Nanobody design against HypA

The target is the bacterial hydrogenase maturation nickel metallochaperone HypA.

Target sequence: MHESAMMKNLVRQIDDVATREGAKSVVSISVWLGALSHFTPEHFVEHFREDAKGSLAEGAEVKFEVSNDTQDPKAQDAVLVAVEVSED

Starting nanobody, numbered sequentially along the chain: QVQLQESGGGLVQAGGSLRLSCAASGSEIIILRMTWYRQAPGKQREWVATMISGREPSYASSVEGRFTLSRDNAKNTVYLQMNSLKPEDTAVYYCNLSFGGMNYWGQGTQVTVSS

Modelled complex:
């Protein structure tokens, strides 16, 4: 439940940012996974692929930076760090 | 490739203000997280502040209340407004972007606060 809401918001953020920049598609996203985020990279990709269907983010590669720091203020978050786009 | 350029450093008396800029340029990459660090002579580089698009900025306790992050609508420039400057703030200030296993650093801009 919480992971599904987080993923939907993240996909919306990607779509909003890419649209504002006039992009035709999203090539990749870079995501920082907090040590306590409840995502593994594999679980993140699985949820992302499902939620990104029909959006500009569909088919985008997901690149990860995984934190081991449980004391990080963002340790419970998955943070969108960058988006690579195409104007094809 | 992403390129970073810091600017706005200089010499200022204690109690004064400076506004630093970090401008990012490069290919078709939209940057959503940008971080400031500083390094004083003989000391380790220390975290100062992080801006994440759509979230509240975060600050080191030593600068909270005195430094403020903001972002240009162009999205590739972040500002660090530094008020009530102290001699202890003297350092080279660097902006940093870290994503996809890559670290990008600017050349740094010197801030010197005289007593």
């Amino acid at each position: 439940m919480h992971e599904s809401a987080m993923m939907k918001n993240l996909v919306r953020q990607i779509d909003d940012v890419a649209t504002r920049e006039g992009a035709k598609s999203v090539v990749s996203i870079s995501v920082w996974l907090g040590a306590l985020s409840h995502f593994t990279p594999e679980h993140f990709v699985e949820h992302f692929r499902e939620d990104a269907k029909g959006s500009l983010a569909e088919g985008a590669e997901v690149k990860f930076e995984v934190s081991n720091d449980t004391q990080d203020p963002k340790a419970q978050d998955a943070v969108l760090v960058a988006v690579e786009v195409s104007e094809d | 490739q992403v390129q970073l350029q810091e600017s706005g450093g200089g010499l200022v008396q204690a109690g004064g203000s400076l506004r630093l800029s970090c401008a990012a340029s490069g290919s078709e990459i939209i940057i959503l997280r940008m971080t400031w660090y500083r390094q004083a002579p003989g000391k380790q580089r220390e975290w100062v502040a992080t801006m994440i698009s759509g979230r509240e900025p975060s600050y080191a306790s030593s600068v909270e209340g005195r430094f403020t992050l903001s972002r240009d609508n162009a999205k590739n420039t972040v500002y660090l407004q530094m008020n009530s400057l102290k001699p202890e703030d003297t350092a080279v200030y660097y902006c940093n972007l870290s994503f996809g296993g890559m670290n990008y650093w600017g050349q740094g801009t010197q801030v010197t606060v005289s007593s």

All structures and binding outcomes here are computer predictions, not measurements.

The Ile29→Pro/Ile52→Arg/Gly100→Ser substitutions sharply reduce predicted affinity. In the starting binder, Ile29 (CDR1) rests on target Glu84, Ile52 (CDR2) rests on target Val79, and Gly100 (CDR3) grazes target Ser30 and Lys63. The mutant cannot be placed reliably, so the cause is unresolved and the starting design stays.

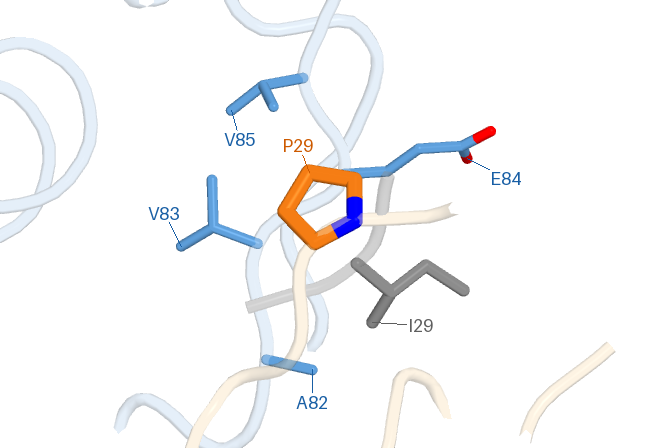
Ile29→Pro overlaid on the earlier pose near target Ala82 to Val85, with the old side chain gray, the new one orange and target residues blue. Dashes in these pictures mark polar contacts in a single prediction; the text follows the consensus of the predictions, so the two can differ.

Once Leu32→Ala is made in CDR1, the binder is predicted to grip more loosely than the starting design. Alanine keeps the backbone hydrogen bond to target Val81 but no longer reaches target Ala82, suggesting it is too small for this hydrophobic patch. Binder Arg33 also loses its salt bridge to target Glu65, which instead bonds to the backbone of binder Gly100.

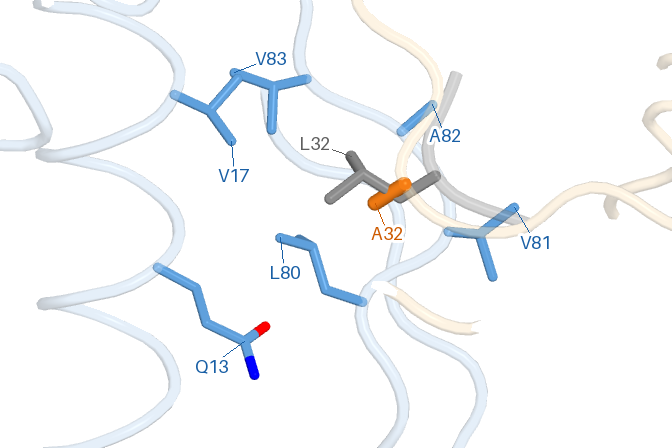
Leu32→Ala with target Leu80, Val81 and Ala82.

With Ile30→Lys/Arg55→Val, the binder is expected to bind far less tightly. In CDR1, Lys30 still lies against target Val17, Glu21 and Val85 and adds a salt bridge to Glu21. In CDR2, Val55 gives up arginine's bonds to target Asp77 and the Ala78 backbone. Either that loss or placing a charge beside valines could be responsible.

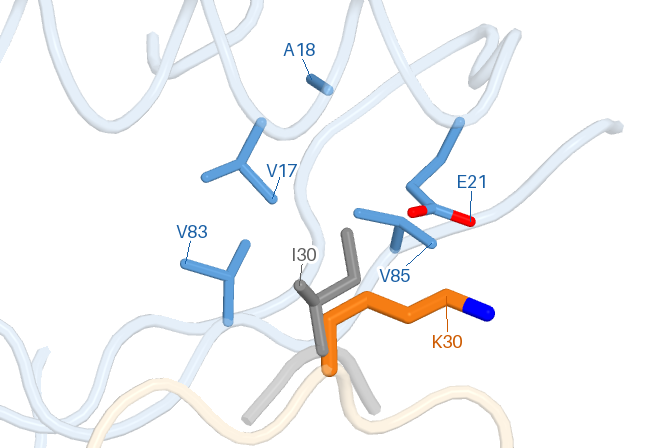
Ile30→Lys with target Val17, Glu21 and Val85.

Following Ile29→Glu/Leu32→Phe/Ser98→Gly, modelled binding is greatly reduced. The substitutions replace binder side chains that lie on target Glu84 and on target Leu80 to Ala82, and remove a CDR3 serine that skims target Glu65 and Val81. No dependable pose emerges, although Glu29 might be repelled by Glu84.

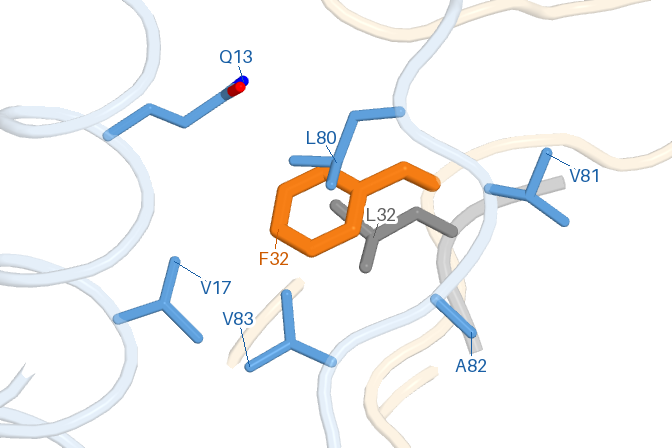
Leu32→Phe with target Val17, Leu80, Val81 and Ala82.

Computationally, the binder carrying Gly100→Arg binds much less favorably than the starting design, and its position on the target becomes uncertain. Glycine sits close to target Ser30 and Lys63, so a long, positive side chain plausibly meets crowding or repulsion from the lysine.

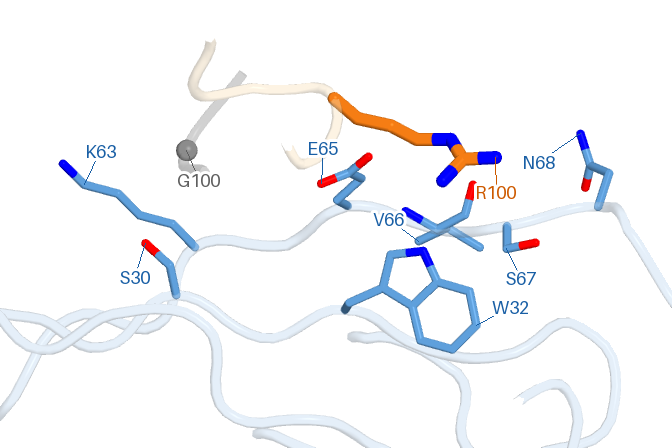
Gly100→Arg overlaid on the earlier pose near target Ser30, Lys63 and Glu65.

The Arg33→Ser mutant, altered in CDR1, is predicted to bind less tightly. Serine keeps the backbone bond to target Val81 and adds a hydrogen bond to the target Leu80 backbone, but cannot form the salt bridge with target Glu65. Binder Leu32 also slips off target Val81 and Ala82, so a short side chain may leave the loop less well seated.

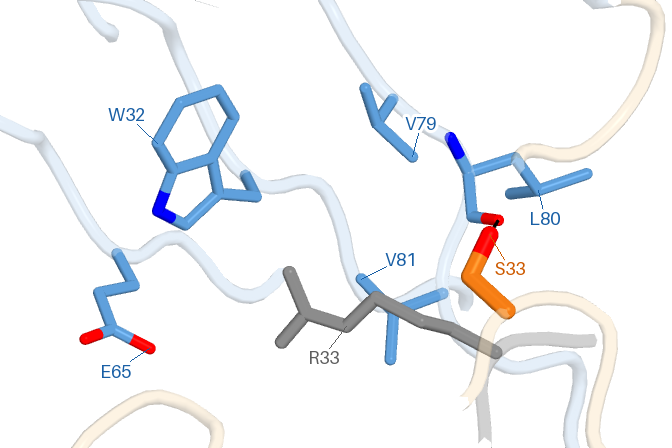
Arg33→Ser with target Glu65, Leu80 and Val81.

The Glu28→Gly/Ser98→Arg/Gly100→Asn substitutions enhance predicted affinity, and this mutant becomes the best design so far. In CDR1, Gly28 keeps the backbone bond to target Val85 while removing a negative charge near target Glu87. In CDR3, Arg98 forms a salt bridge with target Glu65, and Asn100 settles against target Lys63. Each could help, but their shares cannot be separated here.

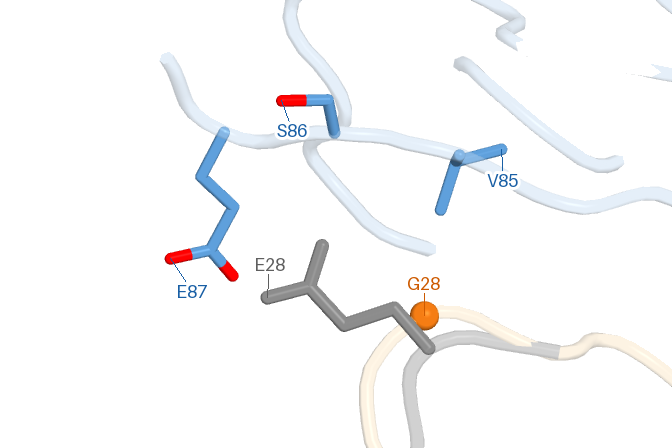
Glu28→Gly with target Val85 and Glu87.

Once Arg55→Asn/Phe99→Leu is made, the binder is predicted to grip more tightly, and both substitutions are carried forward. Asn55 gives up the bonds to target Asp77 and Ala78, and Leu99 in CDR3 only brushes target Ser30 and Ala82, where phenylalanine pressed against them. The gain may come from the surroundings: binder Arg33 trades its salt bridge with target Glu65 for packing on target Trp32, and binder Ile52 reaches target Lys74.

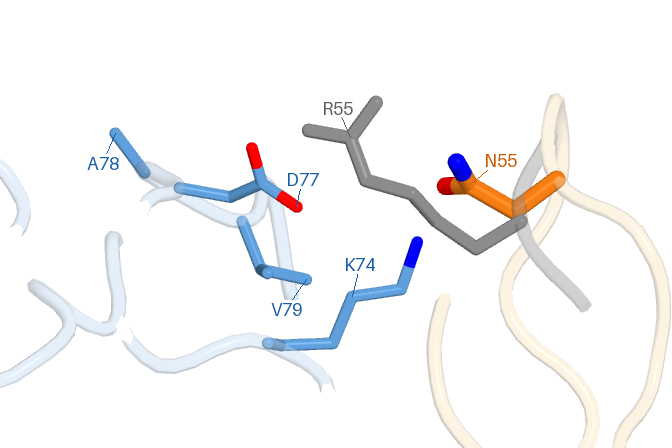
Arg55→Asn with target Lys74, Asp77 and Ala78.

With Arg98→Ser/Asn100→Phe, the binder is expected to bind far less tightly than the best design so far. Ser98 loses the salt bridge to target Glu65, while Phe100 covers target Ser30 and Lys63 but cannot make asparagine's hydrogen bond to Ser30. Binder Arg33 returns to Glu65, and the backbone of binder Gly101 lets go of it. This polar patch seems to favor polar partners in CDR3.

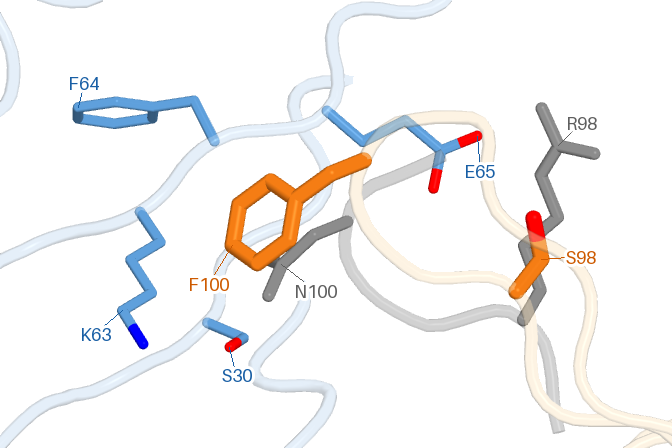
Arg98→Ser/Asn100→Phe with target Ser30, Lys63 and Glu65.

Following Leu99→Phe, modelled binding is greatly reduced. The restored ring lies on target Ser30 and Ala82, yet binder Gly101 again loses its bond to target Glu65 as binder Arg33 pairs with that glutamate. The ring probably shifts CDR3 out of its better arrangement, which suggests that leucine contributed to the earlier gain.

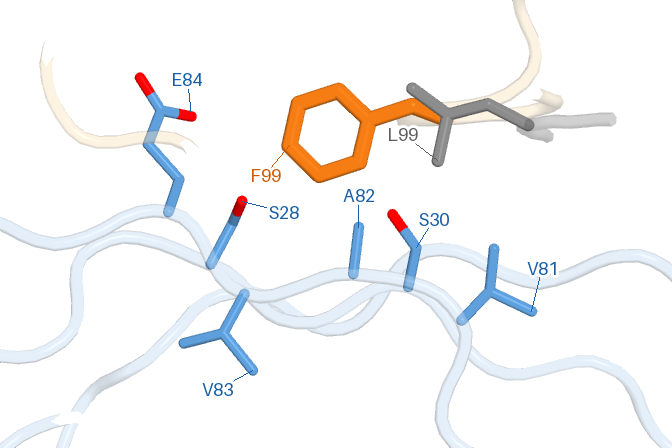
Leu99→Phe with target Ser30, Val81 and Ala82.

Computationally, the binder carrying Arg98→Leu/Leu99→Pro/Asn100→Ser binds much less favorably. Leu98 touches target Glu65 without pairing with its charge, Pro99 meets target Trp32, and Ser100 makes no lasting contact. Binder Arg33 leaves Trp32 and binder Ile52 leaves target Lys74 and Val79, so the disruption appears to spread beyond CDR3.

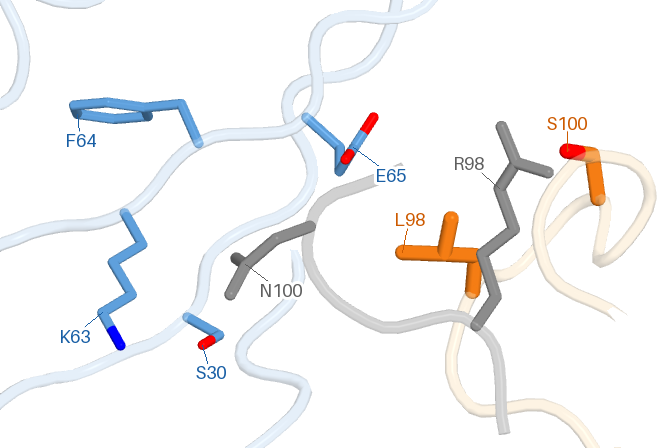
Arg98→Leu and Asn100→Ser with target Ser30, Lys63 and Glu65.

The Ile52→Phe mutant is predicted to bind more tightly and becomes the best design so far. Phenylalanine meets the same target residues, Lys74 and Val79, but its broad ring probably covers the valine and the lysine's hydrocarbon stem more fully. Next door, binder Ser53 now bonds to target Gln13 through its side chain instead of its backbone.

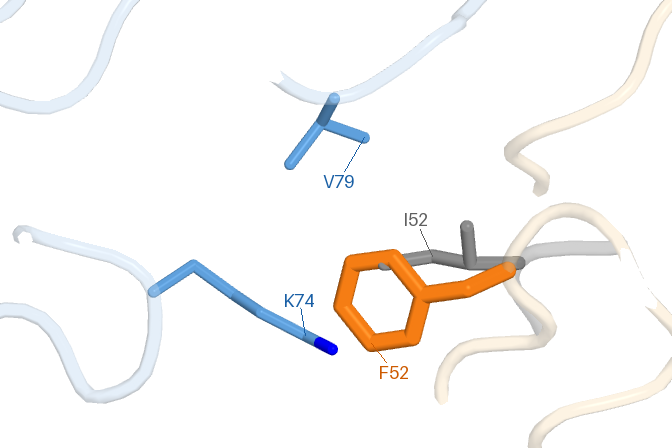
Ile52→Phe with target Lys74 and Val79.

The Leu32→Phe substitution is neutral for predicted affinity and is not kept. Leucine at this stage rests on target Leu80, whereas the ring also reaches target Val17, Val81, Ala82 and Val83. The backbone bond to Val81 persists. There is evidently room for a larger hydrophobic residue, but the contacts do not explain why it brings no gain.

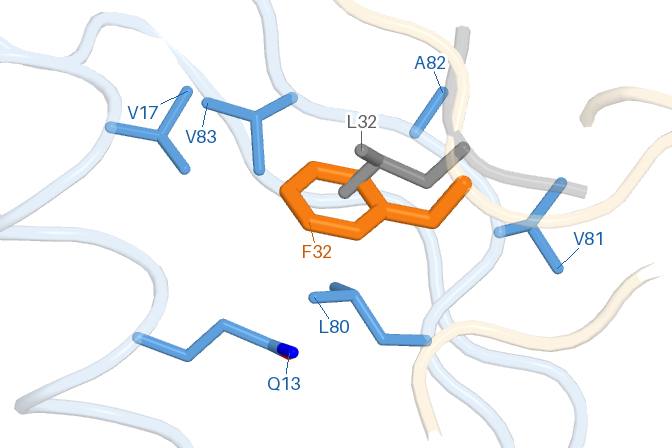
Leu32→Phe with target Val17 and Leu80 to Val83.

Once Ile29→Thr/Leu32→Ala/Leu99→Glu is made, the binder is predicted to grip far more loosely, with no trustworthy pose. Binder Ile29 had been resting on target Ala82, Leu32 on target Leu80, and Leu99 near target Val81 and Ala82. Making these side chains smaller or more polar plausibly strips the cover from this hydrophobic strand.

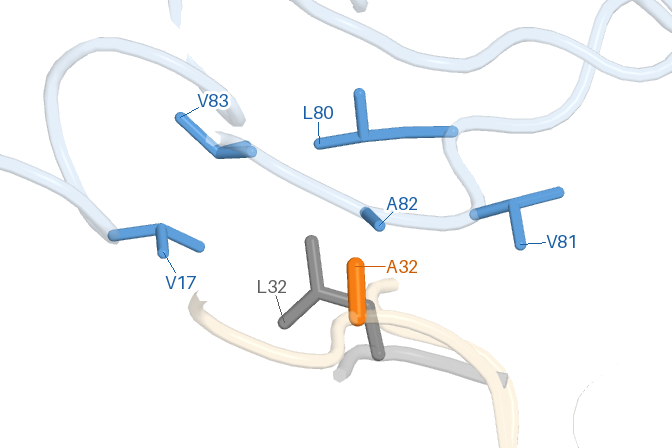
Leu32→Ala with target Val17, Leu80 and Val81.

With Arg33→Tyr, the binder is expected to bind less tightly. Tyrosine keeps the backbone bond to target Val81 but leaves target Trp32, instead bonding to target Lys74 and lying on target Val79. Binder Phe52 loses its hold on Val79, so the rings may compete for the same surface.

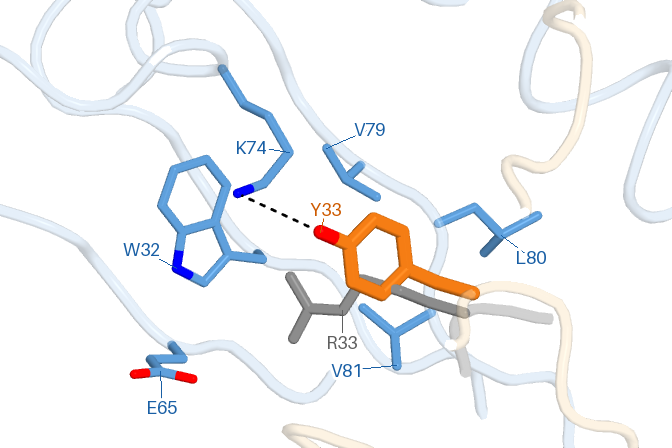
Arg33→Tyr with target Trp32, Lys74, Val79 and Val81.

Following Leu32→Phe/Arg33→Ser, modelled binding is reduced. Phe32 spreads toward target Val17 and Val83, while Ser33 bonds to the target Leu80 backbone but loses arginine's packing on target Trp32 and Val81. Since Leu32→Phe alone is neutral, serine is the likely cause.

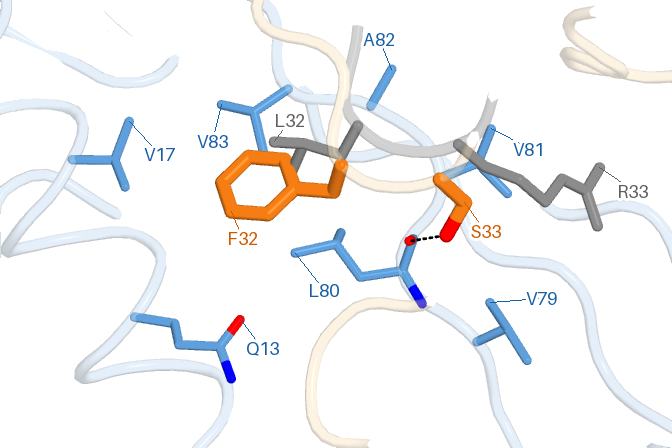
Leu32→Phe/Arg33→Ser with target Val17, Leu80, Val81 and Val83.

Computationally, the binder carrying Ile30→Leu/Asn100→Gly binds less favorably than the best design so far. Leu30 keeps the backbone bond to target Val83, but its different branching no longer reaches target Val17. Gly100 gives up asparagine's contacts with target Ser30 and Lys63. Either loss could account for the result.

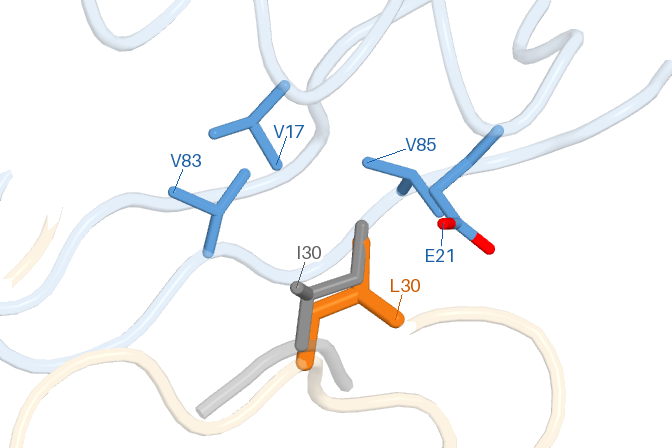
Ile30→Leu with target Val17, Glu21, Val83 and Val85.

The Leu32→Phe/Ser58→Asp mutant is predicted to bind about as tightly as the best design so far and is not kept. Phe32 again extends to target Val17 and Val83. In CDR2, Asp58 approaches target Lys74, where serine made no lasting contact, but forms no salt bridge, which may be why the opposite charges add little.

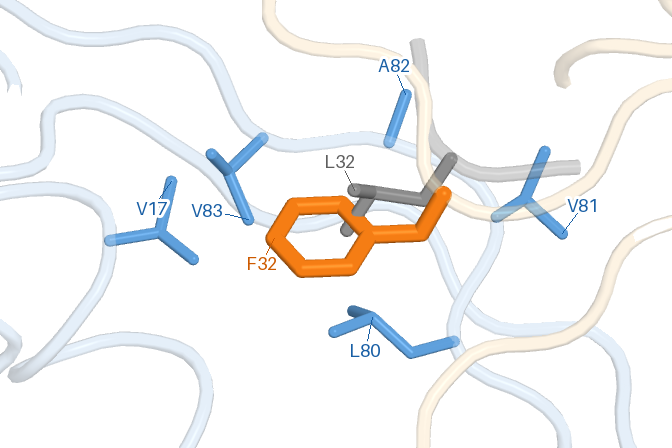
Leu32→Phe with target Val17, Leu80, Ala82 and Val83.

The Gly28→Asn/Arg98→Phe substitutions reduce predicted affinity. Asn28 keeps the backbone bond to target Val85 and adds packing there. Phe98 lies against target Glu65 without a salt bridge, and binder Asn100 loses its hydrogen bond to target Ser30. The missing charge is a plausible cause, though it is not tested alone.

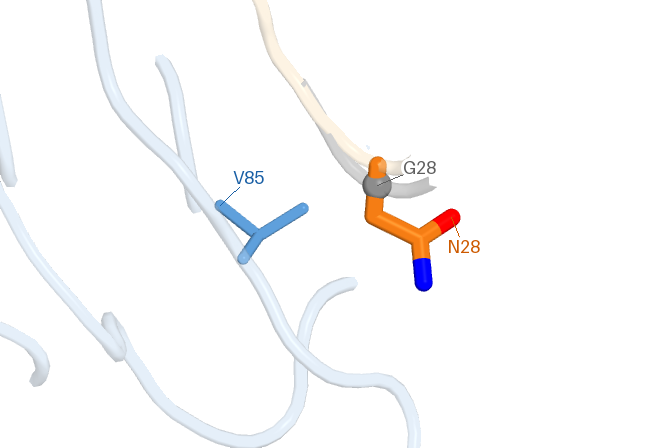
Gly28→Asn with target Val85.

The best design overall carries Glu28→Gly/Ile52→Phe/Arg55→Asn/Ser98→Arg/Phe99→Leu/Gly100→Asn. It has a confidently modelled interface and is predicted to bind far more tightly than the starting nanobody.

Final sequence: QVQLQESGGGLVQAGGSLRLSCAASGSGIIILRMTWYRQAPGKQREWVATMFSGNEPSYASSVEGRFTLSRDNAKNTVYLQMNSLKPEDTAVYYCNLRLNGMNYWGQGTQVTVSS

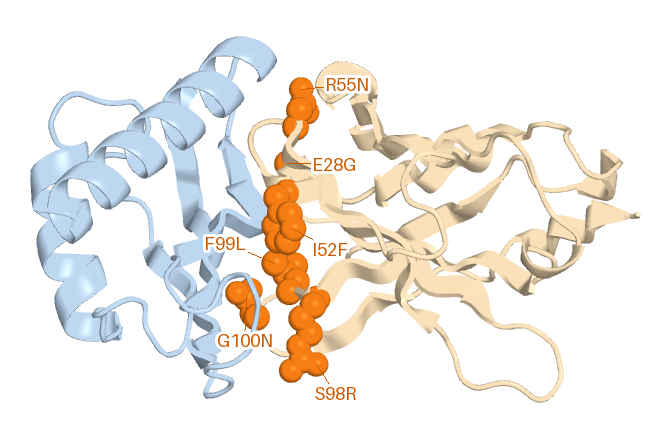
The whole final complex, with the target pale blue, the binder pale orange and side chains that differ from the start as orange spheres.

The predictions favor a CDR1 that pairs backbone to backbone with target Val81, Val83 and Val85. Along it, the binder does best with isoleucines at 29 and 30, leucine or phenylalanine at 32, and arginine at 33 lying on target Trp32. Glycine at 28 avoids a like charge near target Glu87. In CDR2, they favor an aromatic ring at 52 over target Lys74 and Val79, supported by binder Ser53 bonding to target Gln13 and binder Glu56 pairing with Lys74. In CDR3, they favor arginine at 98 and the Gly101 backbone engaging target Glu65, leucine at 99, and asparagine at 100 against target Ser30 and Lys63.

On their own, alanine at binder position 32, serine or tyrosine at 33, phenylalanine at 99 and arginine at 100 are all disfavored. Replacing Ile29, Ile30 or Arg98 also looks risky, although those losses appear only alongside other substitutions.